User: The target is an OsmC family protein from an Actinomycetes bacterium: MSTHTLKDFRFKVQASPLPQRRVRLSSDGKSPLEAATPPEFRGGTPDVWSPEDLLVAAVASCYALTLDALMEQRELVLRHLEVEGVGHVTKRAEGRVGFVVIELRVALTVDAGFERRAEHTARDAHRVCLVAHALDVPVELELAVGTAEQVRPTVTTRRGNALVT

The starting nanobody is: QVQLVESGGGLVQPGGSLRLSCAASGSLFFLYDVGWYRQAPGEQRESVASMTIFGRTDYADSVKGRFTISRDNAKNTVALQMNSLKPEDTAVYYCHARRRFDSSGRDYWGQGTQVTVSS

Predicted complex (target, then binder):
């Protein structure tokens, strides 16, 4: 009788100060990133990633990657994907400034006949997204699913039962 | 790129109805937010109704409850059902589209269709 060891995955990041209220973000084997206070706050820097941008980017990228994996697992072809994340920061009920919602706005295309399965899969990606579940802030999905008829050439190698046209 | 062609305008009595239609051509129409604008002589073009790719609609206060925007992505069409028409609805109506997720923000317009509400 064998026992399974539960895995404990760890993700390590270092933030090192730079001049002018910037930080260098590093993780072993990865290209570094720079972040700064956003221009919406005192002393902020335009045109540089902010911690707020990075939080929203983590949610958006987690969604996109989760969706891609689920589509592959379910043998669905994802022809086009757009993901836009918008984080809302304002004064919360307790009086502190913080996030109140992150909106995910998603449009995707699949082959004709697969729209309903793709919609279900896209909503599952939202439900199971690891990064979204780490947040005490609602992550709200808006979803549009279309067909890719005009995304690929009409020439197909199969007839009658082809999935892609 | 998208091209838009309106139809369905005309002369109607106050209290009457019209249905405008807009045929869109081009790729990936379902990624476009769509809408209807109007312009009366001597006035600026104003938004009448809009619909995002997610199905959210917005209406000018002057037309709420009387006008309904709809779209059919399978046929690449946008419609505006106009009920209880009033003389102040007289204008040229323009179909409008703007691709979502496009940083260029380019607007696309039809040539317009005249709606005249007169006894």
């Amino acid at each position: 009788m064998s026992t399974h060891t539960l895995k404990d995955f760890r993700f390590k990041v270092q933030a090192s100060p730079l001049p002018q209220r910037r930080v260098r973000l590093s993780s072993d084997g990865k290209s570094p990133l720079e972040a700064a206070t956003p221009p919406e706050f005192r002393g902020g820097t335009p045109d540089v990633w902010s911690p707020e941008d990075l939080l929203v980017a983590a949610v958006a990228s987690c969604y996109a990657l989760t969706l891609d994996a689920l589509m592959e697992q379910r043998e669905l072809v994802l022809r086009h994907l757009e993901v836009e994340g918008v984080g809302h920061v304002t004064k919360r009920a307790e009086g502190r400034v913080g996030f109140v919602v992150i909106e995910l706005r998603v449009a995707l295309t699949v082959d004709a006949g697969f729209e309903r399965r793709a919609e279900h899969t896209a909503r599952d990606a939202h439900r199971v997204c690891l990064v979204a579940h780490a947040l005490d802030v609602p992550v709200e999905l808006e979803l549009a699913v279309g067909t890719a008829e005009q995304v690929r050439p009409t020439v197909t190698t199969r007839r009658g039962n082809a999935l892609v046209t | 790129q998208v091209q838009l062609v309106e139809s369905g305008g005309g002369l109607v009595q106050p209290g009457g109805s019209l249905r405008l239609s807009c045929a869109a051509s081009g790729s990936l129409f379902f990624l476009y937010d769509v809408g209807w604008y109007r312009q009366a002589p001597g006035e600026q073009r104003e938004s009448v109704a809009s619909m995002t790719i997610f199905g959210r609609t917005d209406y000018a206060d002057s037309v709420k409850g009387r006008f309904t925007i709809s779209r059919d992505n399978a046929k690449n069409t946008v419609a505006l059902q106009m009920n209880s028409l009033k003389p102040e609805d007289t204008a040229v109506y323009y179909c409008h589209a703007r691709r979502r997720f496009d940083s260029s923000g380019r607007d696309y317009w039809g040539q317009g269709t005249q709606v005249t509400v007169s006894s």

Where do they meet?

Expert: On target strands spanning His80 to Glu84, Arg105 to Thr109 and Glu142 to Gly146. Numbering is sequential along each chain, not by an antibody scheme. Every structure and binding change here is computed, not measured. Substitutions are made in the template, the best binder so far.

User: Does p.Phe29Ile + p.Leu31Tyr + p.Ile53Thr + p.Arg99Met retain, exceed or fall short of the template's binding?

Expert: It is predicted to fall short. Binder Leu31 rests against target His80, Ile53 and Arg99 only graze the site, and Phe29 makes no lasting contact. The variant cannot be placed reliably, so the cause is unclear.

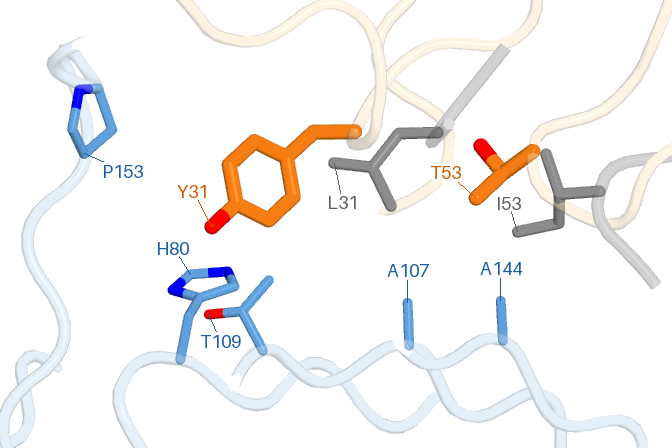
p.Leu31Tyr + p.Ile53Thr near target His80, Ala107 and Ala144, with old side chains gray, new ones orange and target residues blue. Only one of the repeated predictions is pictured each time, with dashes for its possible hydrogen bonds; a bond that most other predictions lack is treated as absent in the text.

User: Does p.Ser27Thr + p.Leu28Phe + p.Arg56Lys + p.Phe101Tyr improve binding?

Expert: No, predicted binding is worse. Binder Arg56 forms a salt bridge with target Glu142, and Phe101 lies across target Glu82, Glu84, Arg105 and Ala107. Charge and ring are conserved, yet no dependable pose emerges.

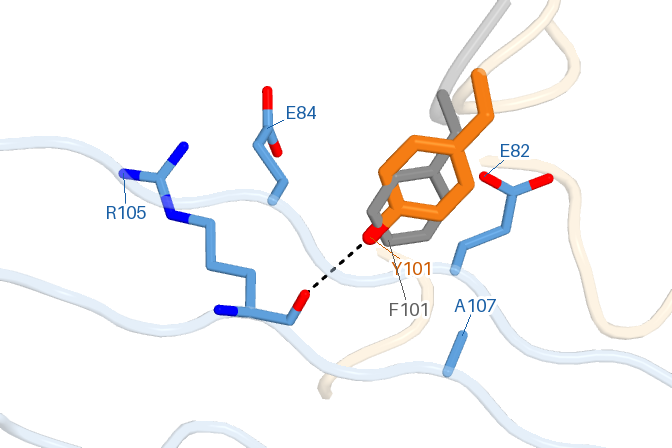
p.Phe101Tyr beside target Glu82, Glu84, Arg105 and Ala107.

User: What's the verdict on p.Gly26Asn + p.Phe30Leu + p.Phe54Met + p.Arg100Asp?

Expert: Unfavourable, with weaker predicted binding. Binder Phe30 covers target Thr109, Val145 and Gly146, while Phe54 covers target Arg105 and Glu142 to Ala144. Losing both rings may outweigh relieving repulsion between binder Arg100 and target Arg105, though the new pose is uncertain.

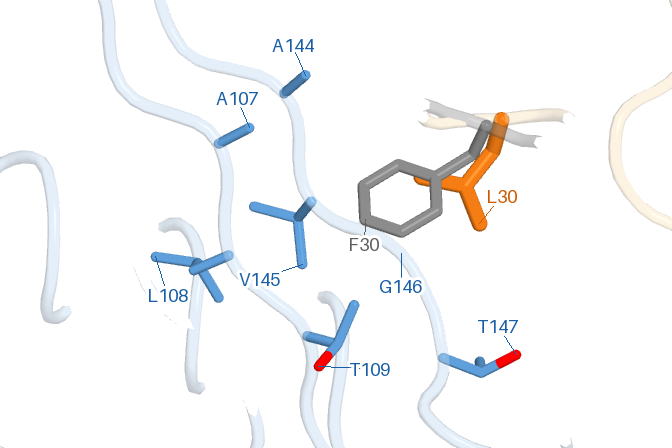
p.Phe30Leu overlaid on the template's pose, near target Thr109, Val145 and Gly146.

User: Does p.Leu31Phe + p.Ile53Val + p.Gly105Ala + p.Arg106Pro outperform the template?

Expert: Yes, by a large predicted margin, and it becomes the template. In CDR1, Leu31 reaches only target His80, whereas Phe31 also meets target Glu82, Ala107, Leu108 and Thr109. The pose shifts, bringing binder Leu28 against His80. Val53 still only brushes the target, and binder positions 105 and 106 remain without stable contacts. A broad ring lying across strands plausibly explains the gain, but no variant isolates it.

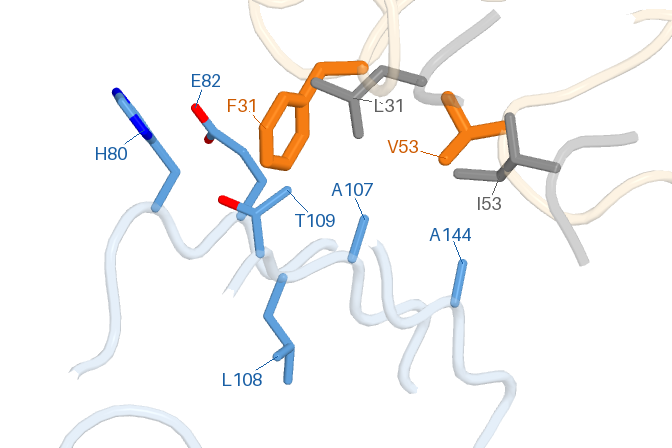
p.Leu31Phe + p.Ile53Val near target His80, Ala107, Thr109 and Ala144.

User: Does binding get worse or better with p.Phe31Leu + p.Val53Pro + p.Phe54Trp + p.Phe101Leu?

Expert: Far worse, the prediction says. Two contacting binder rings become leucines, a third grows, and proline constrains CDR2. Any of these could spoil the fit, and there is no trustworthy pose to tell which.

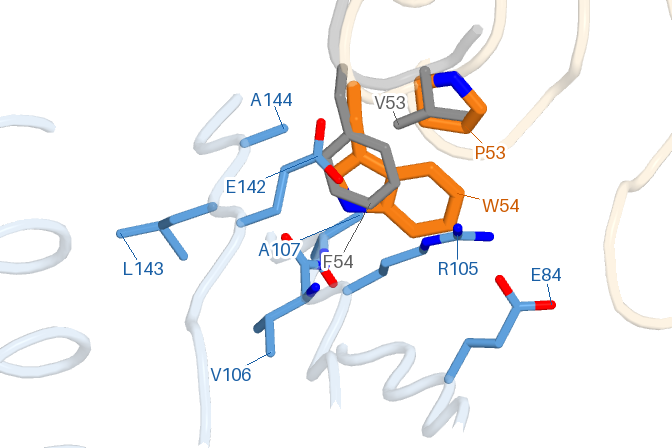
p.Phe54Trp + p.Val53Pro near target Arg105, Ala107 and Ala144.

User: Does p.Arg99Tyr + p.Ser103Pro + p.Ser104Arg strengthen the binder's hold?

Expert: Yes, modelled binding strengthens, making this the template. In CDR3, Arg99's salt bridge to target Glu82 gives way to Tyr99, which leans on Glu82 and hydrogen-bonds to both it and target His80. A ring with a hydroxyl may suit this polar patch better than a charge. Binder positions 103 and 104 have no settled contact before or after, but could shape the loop. Binder Phe54 gains target Ala107, while Phe101 loses target Val83.

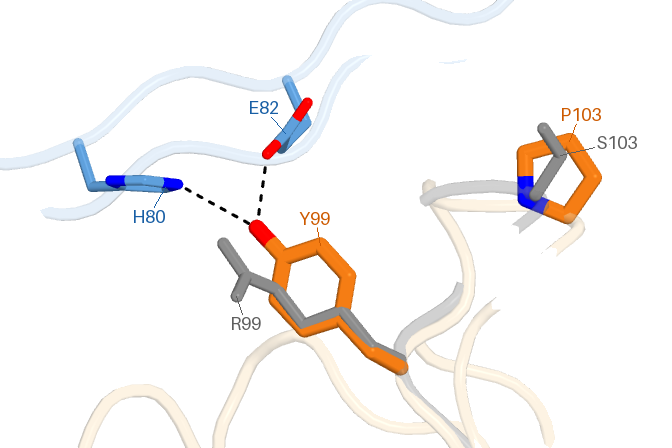
p.Arg99Tyr + p.Ser103Pro with target His80 and Glu82.

User: Does p.Leu28Met + p.Phe30Tyr + p.Phe101Met match, exceed or fall short of the template?

Expert: It falls far short in predicted binding. Binder Phe30 sits on target Thr109 and Ala144 to Gly146, where a hydroxyl may not fit, and Met101 lacks the ring that covers target Ala107. The new contacts are unresolved.

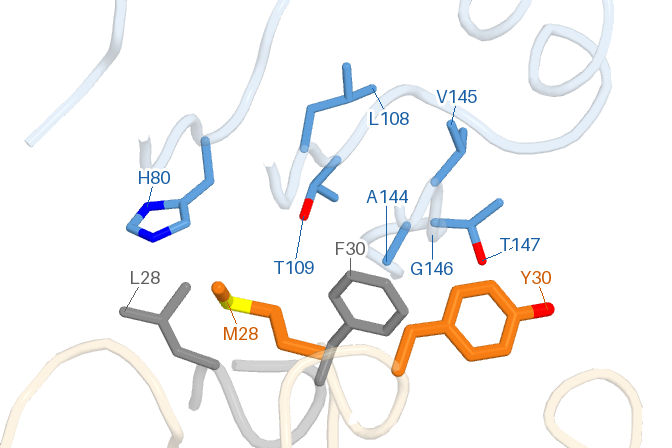
p.Phe30Tyr + p.Leu28Met near target His80, Thr109 and Gly146.

User: Does p.Phe31Pro + p.Arg100Gly + p.Phe101Ser improve binding?

Expert: No, it is expected to make binding much worse. The binder loses two packing rings and the salt bridge Arg100 now makes with target Glu84. The small replacements probably cannot fill that space, and no clear pose results.

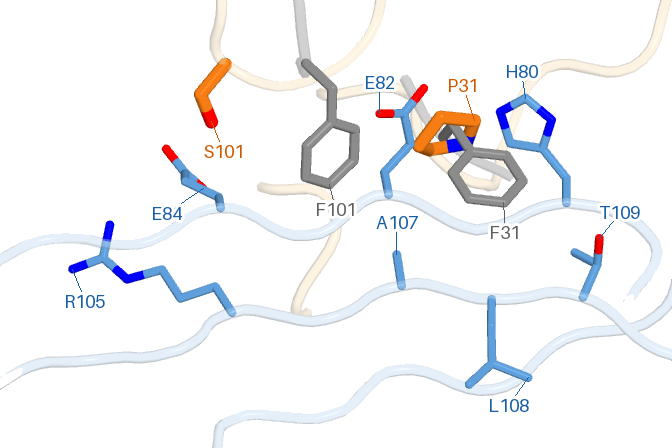
p.Phe31Pro + p.Phe101Ser overlaid on the template's pose, near target His80, Glu82 and Ala107.

User: What's the verdict on p.Phe30Met + p.Phe31Arg + p.Arg100Glu?

Expert: Unfavourable, with far weaker computed binding. Flexible chains replace the binder's two contacting CDR1 rings, and Glu100 might repel target Glu84, which Arg100 attracts. The placement is too uncertain to confirm this.

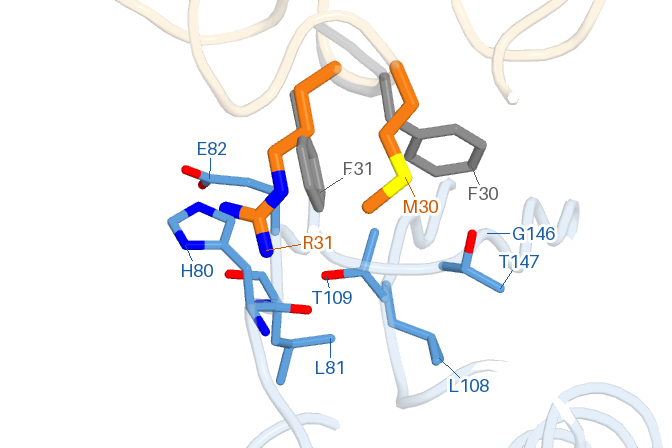
p.Phe31Arg + p.Phe30Met overlaid on the template's pose, near target His80, Glu82 and Thr109.

User: Does p.Leu28Tyr + p.Arg56His + p.Tyr99Trp + p.Arg100Tyr outperform the template?

Expert: No, it is predicted to underperform badly. Binder Tyr28 keeps the contact with target His80, but both salt bridges become hydrogen bonds: His56 to target Glu142, and Tyr100 to target Glu84 and Arg105. Trp99 still rests on target Glu82 without tyrosine's hydrogen bonds, and Phe54 loses target Ala107. The added aromatic bulk apparently cannot make up for the lost pairings.

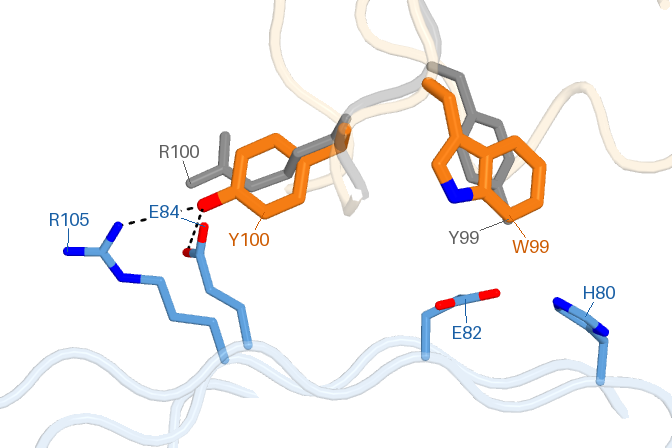
p.Tyr99Trp + p.Arg100Tyr beside target His80, Glu82, Glu84 and Arg105.

User: Is binding worse or better with p.Arg56Tyr + p.Arg100Asn + p.Phe101Trp?

Expert: Much worse, as modelled. The binder gives up the arginines that pair with target Glu142 and Glu84, and Trp101 may be too large for phenylalanine's place. No convincing pose is found.

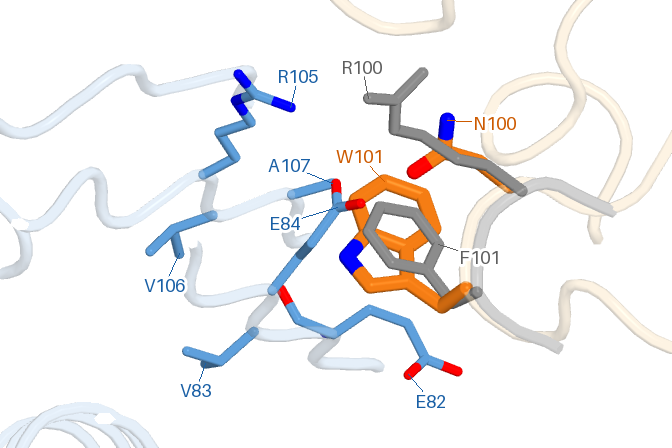
p.Phe101Trp + p.Arg100Asn overlaid on the template's pose, near target Glu82, Glu84 and Arg105.

User: Does p.Leu28Tyr + p.Phe30Val + p.Phe31Ile + p.Phe101Tyr strengthen the hold?

Expert: No, predicted binding gets far weaker. Branched side chains at binder positions 30 and 31 probably cover the area around target Thr109 less well than flat rings, although the variant's own contacts are unknown.

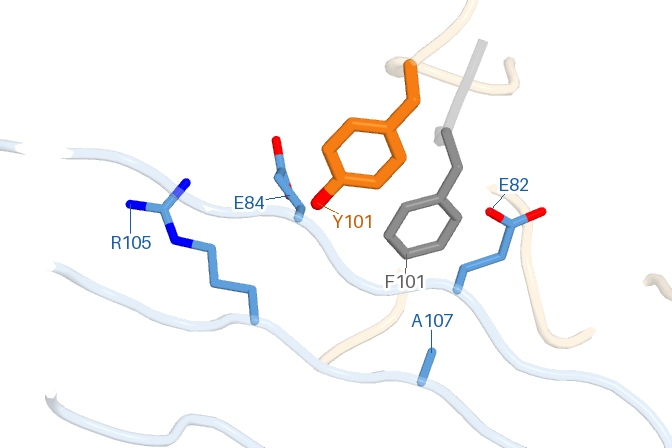
p.Phe101Tyr overlaid on the template's pose, near target Glu82, Glu84 and Ala107.

User: Does p.Leu28Glu + p.Phe31Ser + p.Phe54Tyr retain, exceed or fall short of the template's binding?

Expert: It is computed to fall far short. Binder Leu28 and Phe31 both lie against target His80, and polar replacements may forfeit that packing. Without a reliable pose, Tyr54's share is unclear.

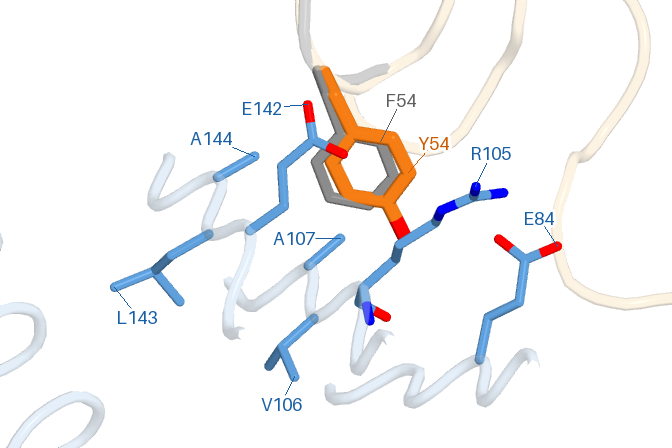
p.Phe54Tyr overlaid on the template's pose, near target Arg105, Glu142 and Ala144.

User: Does p.Leu28Gly + p.Phe30Trp + p.Val53Glu + p.Phe54Tyr improve binding?

Expert: No, predicted binding is far worse. The binder loses Leu28's side chain, enlarges two contacting rings and adds a charge near target Ala107 and Ala144, which cannot balance it. Each may hurt, but the geometry is undetermined.

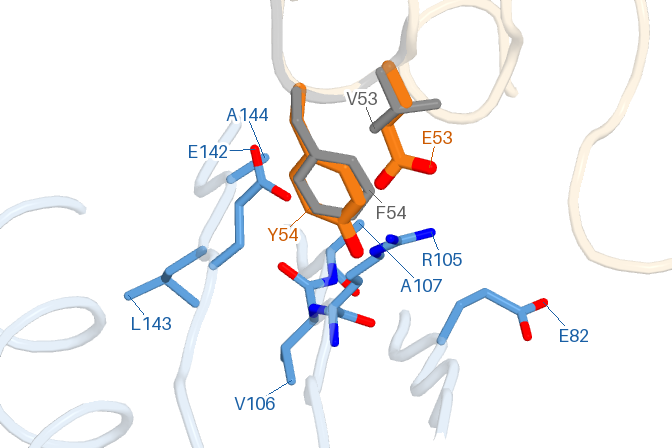
p.Phe54Tyr + p.Val53Glu overlaid on the template's pose, near target Ala107, Glu142 and Ala144.

User: What's the verdict on p.Phe31Tyr + p.Phe54Tyr + p.Tyr99Glu + p.Phe101Met?

Expert: Unfavourable, with much weaker binding expected. Three packing phenylalanines change, and binder Glu99 could repel target Glu82, a hydrogen-bond partner of Tyr99. The variant has no well-defined pose to check this against.

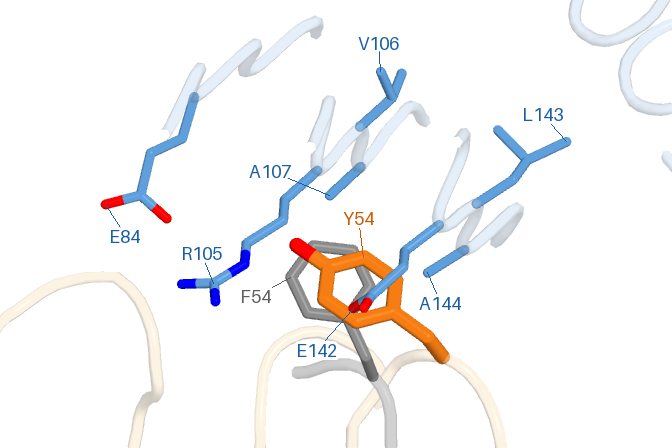
p.Phe54Tyr beside target Arg105, Ala107, Glu142 and Ala144.

User: Which design is best overall?

Expert: The one carrying p.Leu31Phe + p.Ile53Val + p.Arg99Tyr + p.Ser103Pro + p.Ser104Arg + p.Gly105Ala + p.Arg106Pro. It is predicted to bind far better than the start, with moderate confidence in its interface.

Its sequence is: QVQLVESGGGLVQPGGSLRLSCAASGSLFFFYDVGWYRQAPGEQRESVASMTVFGRTDYADSVKGRFTISRDNAKNTVALQMNSLKPEDTAVYYCHARYRFDPRAPDYWGQGTQVTVSS

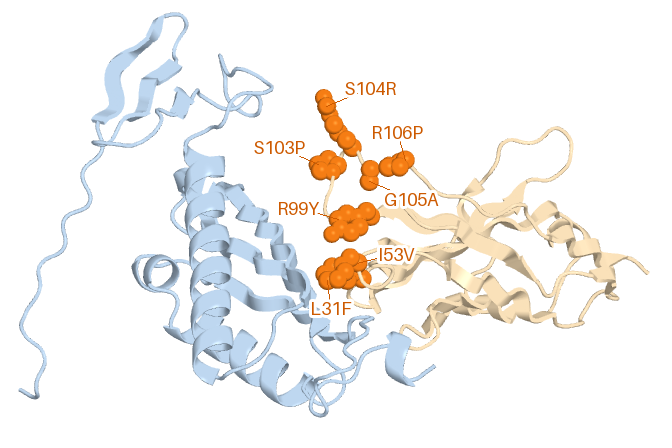
The final complex, with the target pale blue, the binder pale orange and side chains that differ from the start as orange spheres.

User: What does this target want from a binder?

Expert: The predictions favour four binder phenylalanines spread over the strands: Phe30 on target Thr109 and Ala144 to Gly146, and Phe31, Phe54 and Phe101 around target Ala107. Binder Leu28 adds packing against target His80. For the polar residues, they favour binder Tyr99 hydrogen-bonding to target His80 and Glu82, and binder Arg56 and Arg100 pairing with target Glu142 and Glu84, respectively.

They disfavour shrinking, enlarging or hydroxylating those four rings, giving up the two salt bridges, or adding acidic side chains at the interface. Because every variant combines substitutions, these preferences for single positions remain inferences.